# Fitting a helical minibinder to an S4 domain

An exposed beta sheet poses an awkward chemical problem: a binder has to cover its greasy side chains while accommodating the charged and polar groups beside them. Here that surface belonged to an RNA-binding S4 domain-containing protein from Mycoplasmatota. All structures and outcomes below were computed rather than measured, and real binding may differ.

The target sequence: MKIEIYGEEIKLSQFLKKTSLCRTGGLTKYFLKVHNVRINDKEAPGRNAKIKVGDVVWIDDQVYIIKKAPQDNISKSN

The starting 68-residue minibinder: SQEEFLQEVIETFENYRRKVKKKKGESGKEAKESLIRMIKRLLKKMDKRSRNYRRLKRLLRRVKRIRN

In silico complex, binder last:
């Protein structure tokens, strides 16, 4: 699954909310206990772990690639 | 499409390979092994007859030949 982020990085907690895998911050801690979460094949150290553009995120058997969203300043979607 | 997504994943792994080639010592060896594991994990899920499977297999061989 391709995930586009605004800026160069996003916190794991924000990523989990963005992808609708977690609804609240309280559930993030539980989610990390129950699911296997890796950033570039390293276990995520916690909810504040940083995910950068170009990273690969593994959540159990699902793979996510992180892309930079198009620049807003040039976009015609005013 | 799933094929377009897999092409983007392979490109991401290629960029990762370039970073691994620049690393030295134990950090480089660890990064190399991490990339190998990720590639193998993806290969398990792919259609072995696909062009992208063959591309990823070739990438795996190039990663294994990295000297750290």
């Amino acid at each position: 699954m391709k995930i586009e982020i605004y800026g160069e990085e996003i916190k794991l907690s924000q990523f989990l909310k963005k992808t609708s895998l977690c609804r609240t911050g309280g559930l993030t801690k539980y989610f990390l206990k129950v699911h296997n979460v890796r950033i570039n094949d390293k276990e995520a150290p916690g909810r504040n772990a940083k995910i950068k553009v170009g990273d690969v995120v593994w959540i159990d058997d699902q793979v996510y690639i992180i892309k930079k969203a198009p620049q807003d300043n040039i976009s015609k979607s005013n | 499409s799933q094929e377009e997504f897999l092409q983007e994943v392979i490109e991401t792994f290629e960029n990762y390979r370039r970073k691994v080639k620049k690393k030295k010592g134990e950090s480089g060896k660890e990064a190399k092994e991490s990339l190998i594991r990720m590639i193998k994990r993806l290969l398990k899920k792919m259609d072995k007859r696909s062009r992208n499977y063959r591309r990823l297999k070739r990438l795996l061989r190039r990663v294994k030949r990295i000297r750290n």

On the binder's first helix, Phe5, Val9 and Phe13 covered a patch formed by target Met1, Val56, Val63 and Ile65. The second helix faced target Trp58 and the loops bearing Asn40, Asp41 and Asp61. Each step altered the best design so far, called the template.

## Step 1: Ser34 to Ala

When Ser34 to Ala was introduced into the template, predicted binding improved. On the second helix, serine had rested against target Asp41, whereas alanine only grazed target Asn40 and Asp41. Binder Met38 also gained contact with target Val56. Alanine's preference for helices may have helped, and the change was kept.

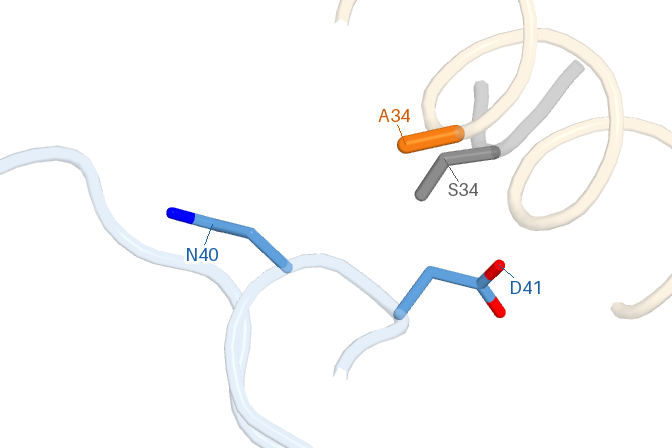
Ser34 to Ala, with the old side chain in gray, the new one in orange, and target Asn40 and Asp41 in blue. In every panel, a dashed line is a polar contact in that particular model; the description keeps to bonds found in a majority of the models.

## Step 2: Thr12 to Glu, Tyr16 to Gln, Ala31 to Asp

Modelled with the target, this variant was seemingly a far weaker binder. Thr12 had brushed the target's sheet, Tyr16 had leaned on target Asn40, and Ala31 had made no lasting contact. The variant could not be placed reliably, leaving the cause unclear, and it was dropped.

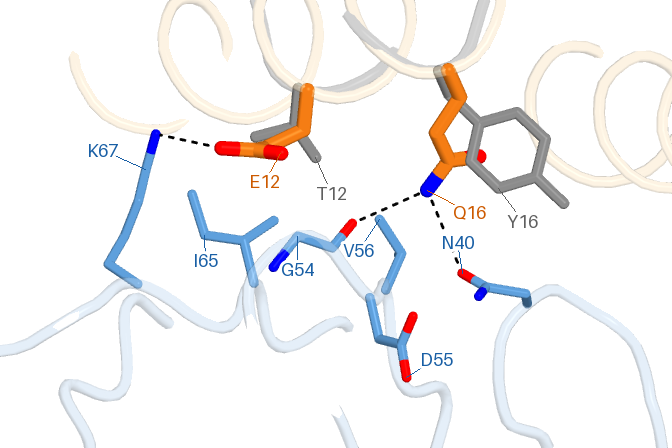
Thr12 to Glu and Tyr16 to Gln near target Asn40, Gly54, Val56 and Lys67.

## Step 3: Thr12 to Glu

Thr12 to Glu alone brought a large loss in predicted affinity. Threonine had lightly touched target Gly54, Val56, Ile65 and Lys67, and with glutamate no dependable complex emerged. In this template, a longer, charged side chain may have been hard to accommodate beside the hydrophobic patch.

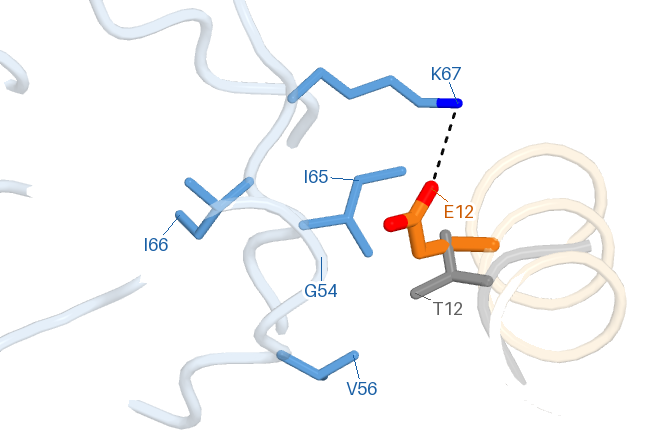
Thr12 to Glu beside target Gly54, Val56, Ile65 and Lys67.

## Step 4: Arg37 to Lys, Met38 to His, Lys45 to Ala

With these second-helix changes, binding dropped sharply, per the model. Arg37 had formed a salt bridge with target Asp41, Met38 had lain against target Asn40, Asp41 and Val56, and Lys45 had hydrogen-bonded to the backbone of target Asp61. The binder's position became uncertain, and no single change could be blamed.

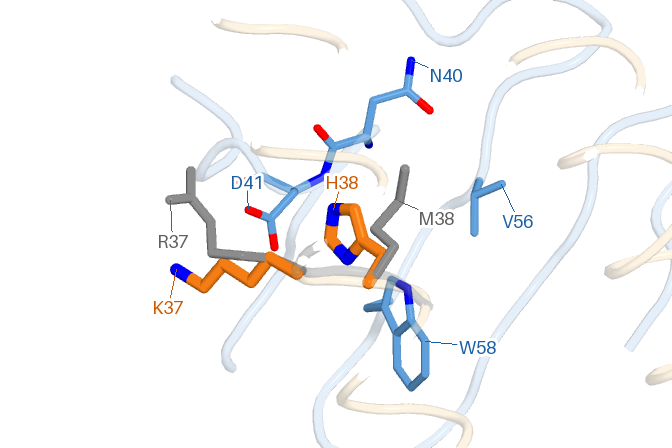
Met38 to His and Arg37 to Lys, overlaid on the template's pose near target Asn40, Asp41, Val56 and Trp58.

## Step 5: Met38 to Ala

When Met38 to Ala was introduced, predicted binding weakened greatly, and no convincing complex remained. A methyl group probably could not fill the space methionine had occupied among target Asn40, Asp41 and Val56. The template kept its methionine.

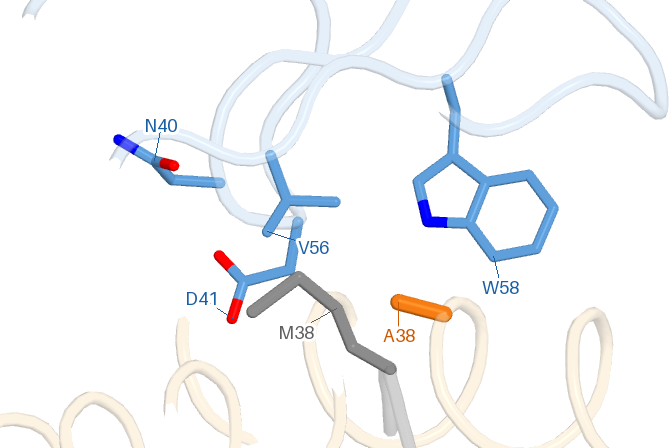
Met38 to Ala facing target Asn40, Asp41, Val56 and Trp58.

## Step 6: Leu6 to Phe, Thr12 to His, Arg37 to Asn

This variant appeared to be a weaker binder in the model, with an uncertain placement. Leu6 had made no consistent contact, Thr12 had skimmed the target's sheet, and Arg37 had paired with target Asp41. Crowding by histidine was one possible cause, but the three effects could not be separated here.

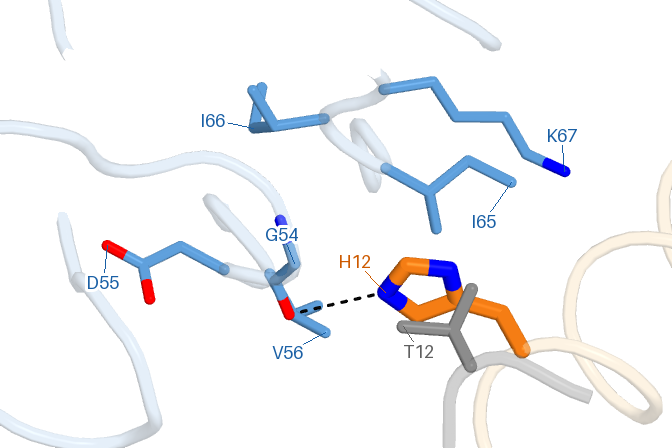
Thr12 to His near target Gly54, Val56, Ile65 and Lys67.

## Step 7: Phe5 to Leu

Phe5 to Leu gave a loss in predicted affinity. The ring had covered target Met1, Val63 and Ile65, and without it the model found no reliable arrangement. Leucine is also hydrophobic, so the size or flat shape of phenylalanine probably mattered.

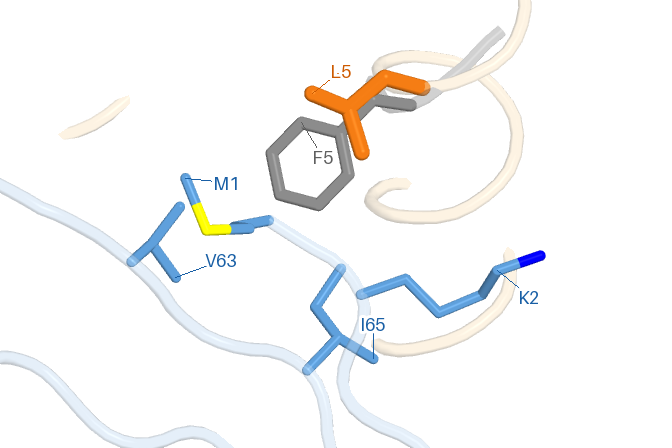
Phe5 to Leu beside target Met1, Lys2, Val63 and Ile65.

## Step 8: Lys40 to Arg

Lys40 to Arg was tried, and modelled binding held about steady. Neither side chain engaged the target consistently from this second-helix position, and both carry a positive charge. The template retained lysine.

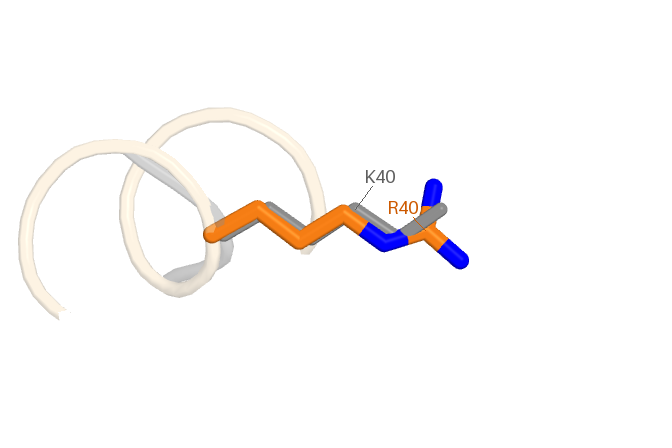
Lys40 to Arg, with no target residue close enough to draw.

## Step 9: Arg37 to Asn

When Arg37 to Asn was introduced alone, predicted binding improved. The salt bridge to target Asp41 gave way to a hydrogen bond, while packing against that residue persisted. A short amide may cost less to hold in place than a flexible arginine. Asn37 joined the template, and its success suggested that the other changes had caused the loss in step 6.

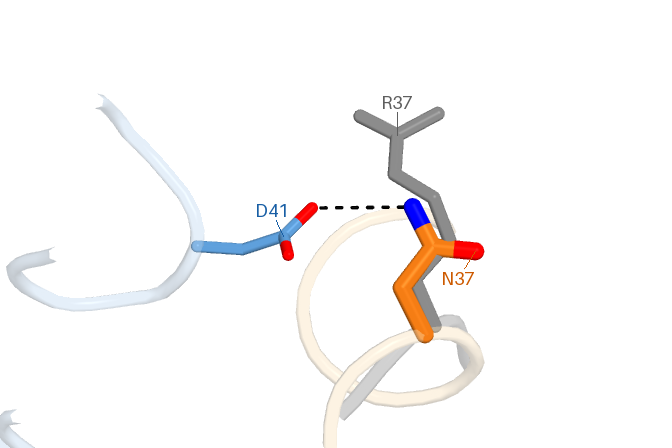
Arg37 to Asn beside target Asp41.

## Step 10: Thr12 to Glu, Tyr16 to Gln, Met38 to Gln

Modelled in the complex, this variant was seemingly a stronger binder, and it became the template. Where Thr12 had rested on target Ile65, Glu12 met target Gly54 and formed a salt bridge with target Lys67, which lost its pairing with binder Glu8. Gln16 replaced tyrosine's packing on target Asn40 with hydrogen bonds to that residue and the backbone of target Gly54. Gln38 kept methionine's contacts except target Val56, and added a hydrogen bond to target Trp58.

Glu12 had fared badly in steps 2 and 3, so context evidently mattered. Gln38, Asn37 or having Gln16 without Asp31 might have made the difference, but no variant isolated the cause.

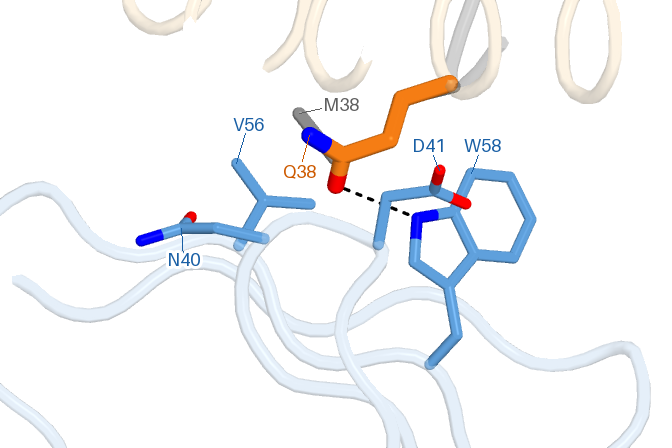
Met38 to Gln among target Asn40, Asp41, Val56 and Trp58.

## Step 11: Phe13 to Ile, Gln16 to Lys, Gln38 to Leu

These changes produced a large predicted affinity loss and no trustworthy complex. Phe13 had covered target Val56, and both glutamines had made hydrogen bonds. Leucine's side chain cannot reproduce the bond to target Trp58, which may have contributed.

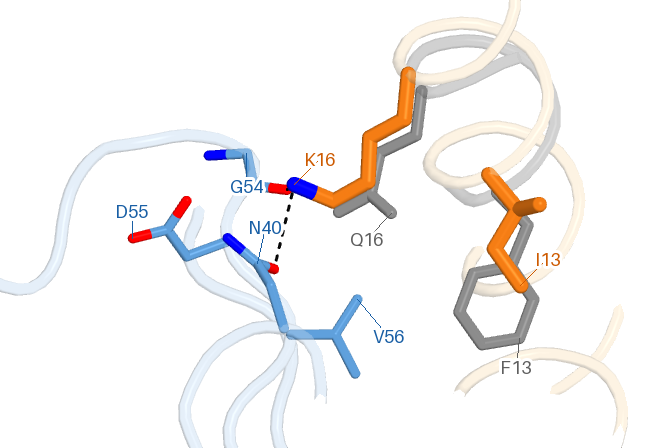
Gln16 to Lys and Phe13 to Ile near target Asn40, Gly54, Asp55 and Val56.

## Step 12: Phe5 to Glu, Phe13 to Trp, Ala34 to Ile

With this trio, binding fell steeply, according to the model, and the interface became ill-defined. Glutamate put a charge where Phe5 had met hydrophobic residues, while the other changes added bulk at positions facing target Val56 and Asp41. Any of these could have hurt.

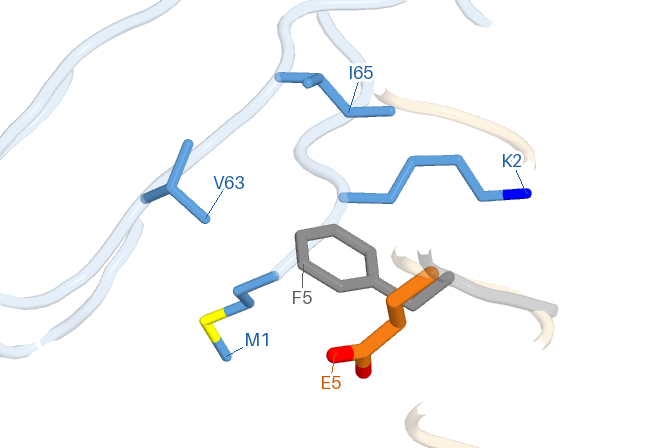
Phe5 to Glu, overlaid on the template's pose near target Met1, Val63 and Ile65.

## Step 13: Phe5 to Tyr, Glu8 to Tyr, Glu12 to Asp

When these first-helix changes were introduced, predicted binding weakened greatly and the docking became doubtful. Glu8 and Glu12 had paired with target Lys2 and Lys67, respectively. Removing one charge and shortening the reach of the other may have undone that, while Tyr5 brought a hydroxyl to a greasy site.

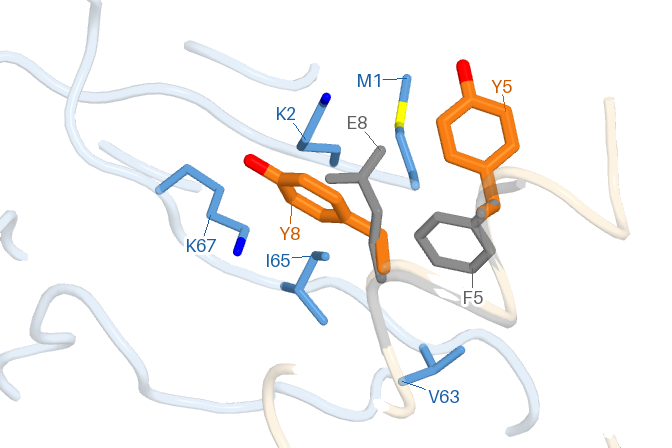
Phe5 to Tyr and Glu8 to Tyr, overlaid on the template's pose near target Met1, Lys2, Ile65 and Lys67.

## Step 14: Arg41 to Ile, Lys45 to Leu

The modelled variant seemed a far weaker binder and had no clear placement. Arg41 had lain against target Trp58, close to the like charge of target Arg38, and Lys45 had bonded to the backbone of target Asp61. Losing these long, polar side chains apparently outweighed any relief from repulsion.

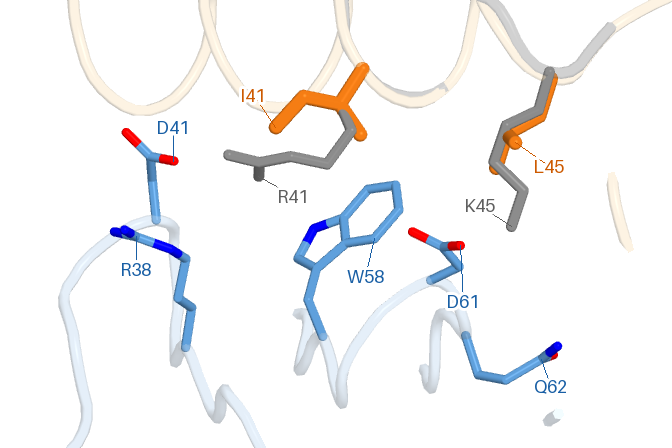
Arg41 to Ile and Lys45 to Leu, overlaid on the template's pose near target Arg38, Trp58 and Asp61.

## Step 15: Glu8 to Tyr, Val9 to Trp, Gln38 to Tyr

These aromatic changes led to a large loss in predicted affinity. Glu8 had paired with target Lys2, Val9 had sat on target Ile65, and Gln38 had bonded to target Trp58. The rings may have been too bulky, though there was no reliable structure to confirm it.

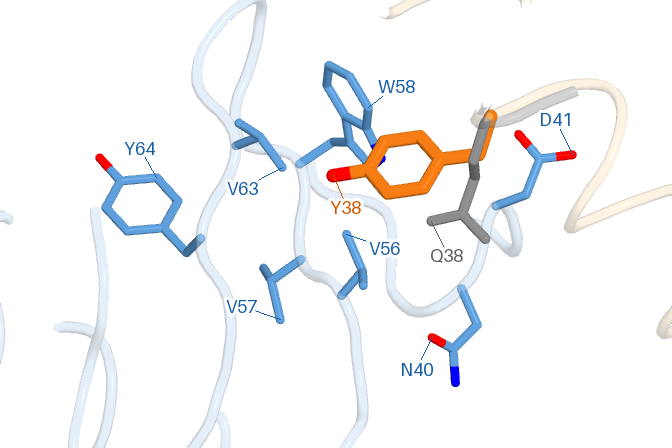
Gln38 to Tyr, overlaid on the template's pose near target Asn40, Asp41, Val56 and Trp58.

## Step 16: Glu8 to Arg, Gln16 to Tyr, Gln38 to Met

This combination was tried, and computed binding plunged, leaving the binder's position unresolved. Arg8 would have set a positive charge beside target Lys2. The two reversions also removed the glutamines' hydrogen bonds and left Glu12 with Tyr16 and Met38, as in step 3. Either could have contributed.

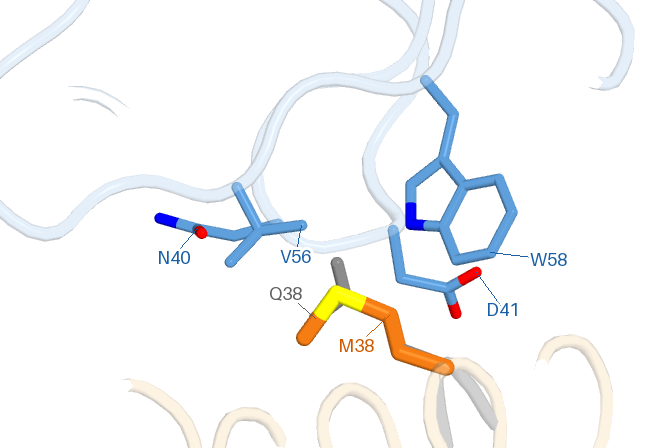
Gln38 to Met, overlaid on the template's pose near target Asn40, Asp41, Val56 and Trp58.

## Step 17: Asn37 to Gly, Arg41 to Val, Leu42 to Phe

When these changes entered the second helix, predicted binding became far weaker, with no dependable interface. Asn37 had bonded to target Asp41, and Arg41 and Leu42 had both touched target Trp58. Besides altering those contacts, the changes may have loosened the helix, which glycine and valine suit poorly.

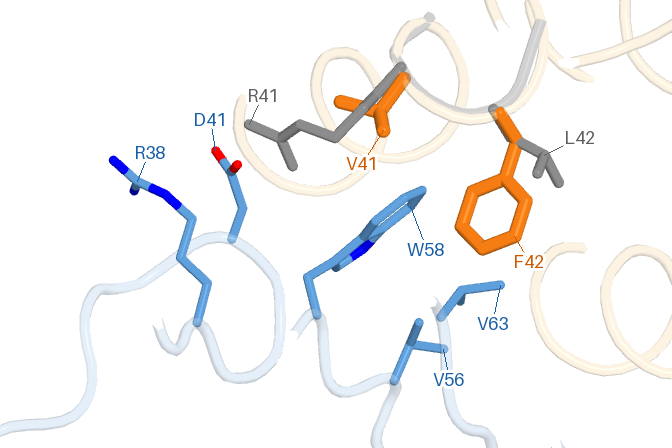
Arg41 to Val and Leu42 to Phe, overlaid on the template's pose near target Arg38, Asp41 and Trp58.

## Step 18: Glu8 to Tyr, Phe13 to Val, Ala34 to Thr

In the model, this variant looked a much weaker binder and could not be positioned with confidence. It removed the charge paired with target Lys2, shrank the side chain over target Val56, and enlarged the one beside target Asp41. Their separate costs remained unknown.

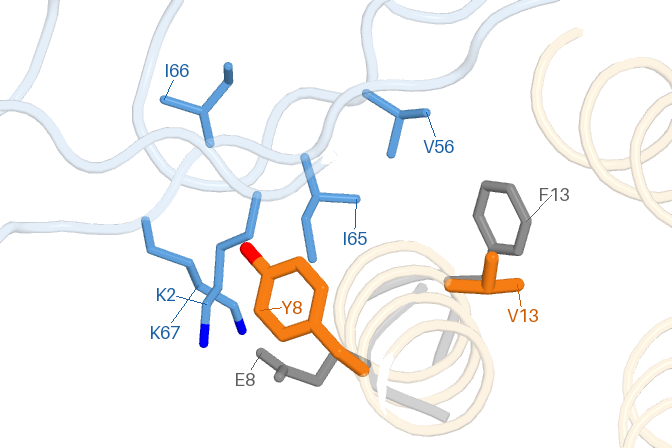
Glu8 to Tyr and Phe13 to Val, overlaid on the template's pose near target Lys2, Val56 and Ile65.

## Step 19: Arg17 to Tyr, Lys48 to Pro

This pair gave a gain in predicted affinity and was kept. Neither position 17 in the first helix nor position 48 in a loop made sustained contact with the target before or after, so contacts did not explain the result. An effect on the binder's own fold was possible.

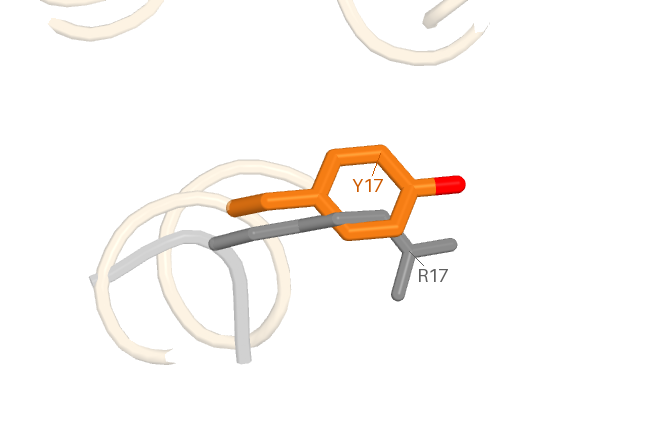
Arg17 to Tyr, with no target residue close enough to draw.

## The best design

Step 19 yielded the best design, predicted to bind far better than the start. It carried Thr12 to Glu, Tyr16 to Gln, Arg17 to Tyr, Ser34 to Ala, Arg37 to Asn, Met38 to Gln and Lys48 to Pro, and its interface was modelled with confidence.

Its sequence: SQEEFLQEVIEEFENQYRKVKKKKGESGKEAKEALINQIKRLLKKMDPRSRNYRRLKRLLRRVKRIRN

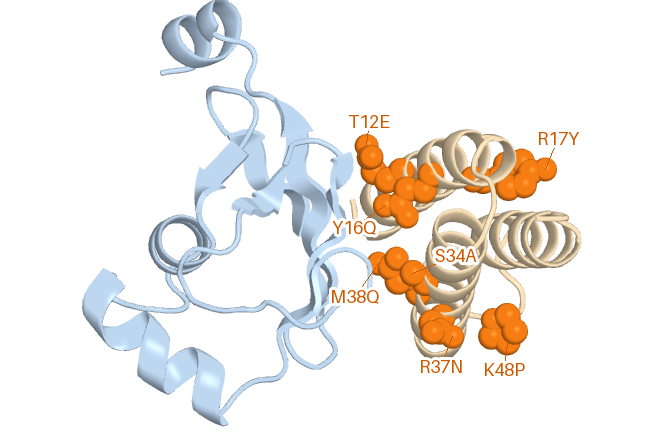
The final complex, with the target in pale blue, the binder in pale orange, and side chains that differ from the start as orange spheres.

## What this target wants from a binder

On the first helix, the predictions favored a hydrophobic strip: Phe5 over target Met1, Val63 and Ile65, Val9 on target Ile65, and Phe13 on target Val56. At its edge, Glu8 and Glu12 paired with target Lys2 and Lys67, and Gln16 bonded to target Asn40. Glu12 was favored only alongside Gln16, Asn37 and Gln38.

On the second helix, they favored a small Ala34 and a hydrogen-bonding Asn37 beside target Asp41, and a long, unbranched side chain at position 38, ultimately glutamine bonded to target Trp58. Arg41 and Leu42 also covered that tryptophan, while target Asp61 took a salt bridge from Arg41 and a backbone hydrogen bond from Lys45.

The predictions disfavored shrinking binder positions 5 or 38. Variants that crowded the interface with new rings or replaced binder Glu8, Phe13, Arg41 or Lys45 also fared poorly, though those changes were tested only in combinations.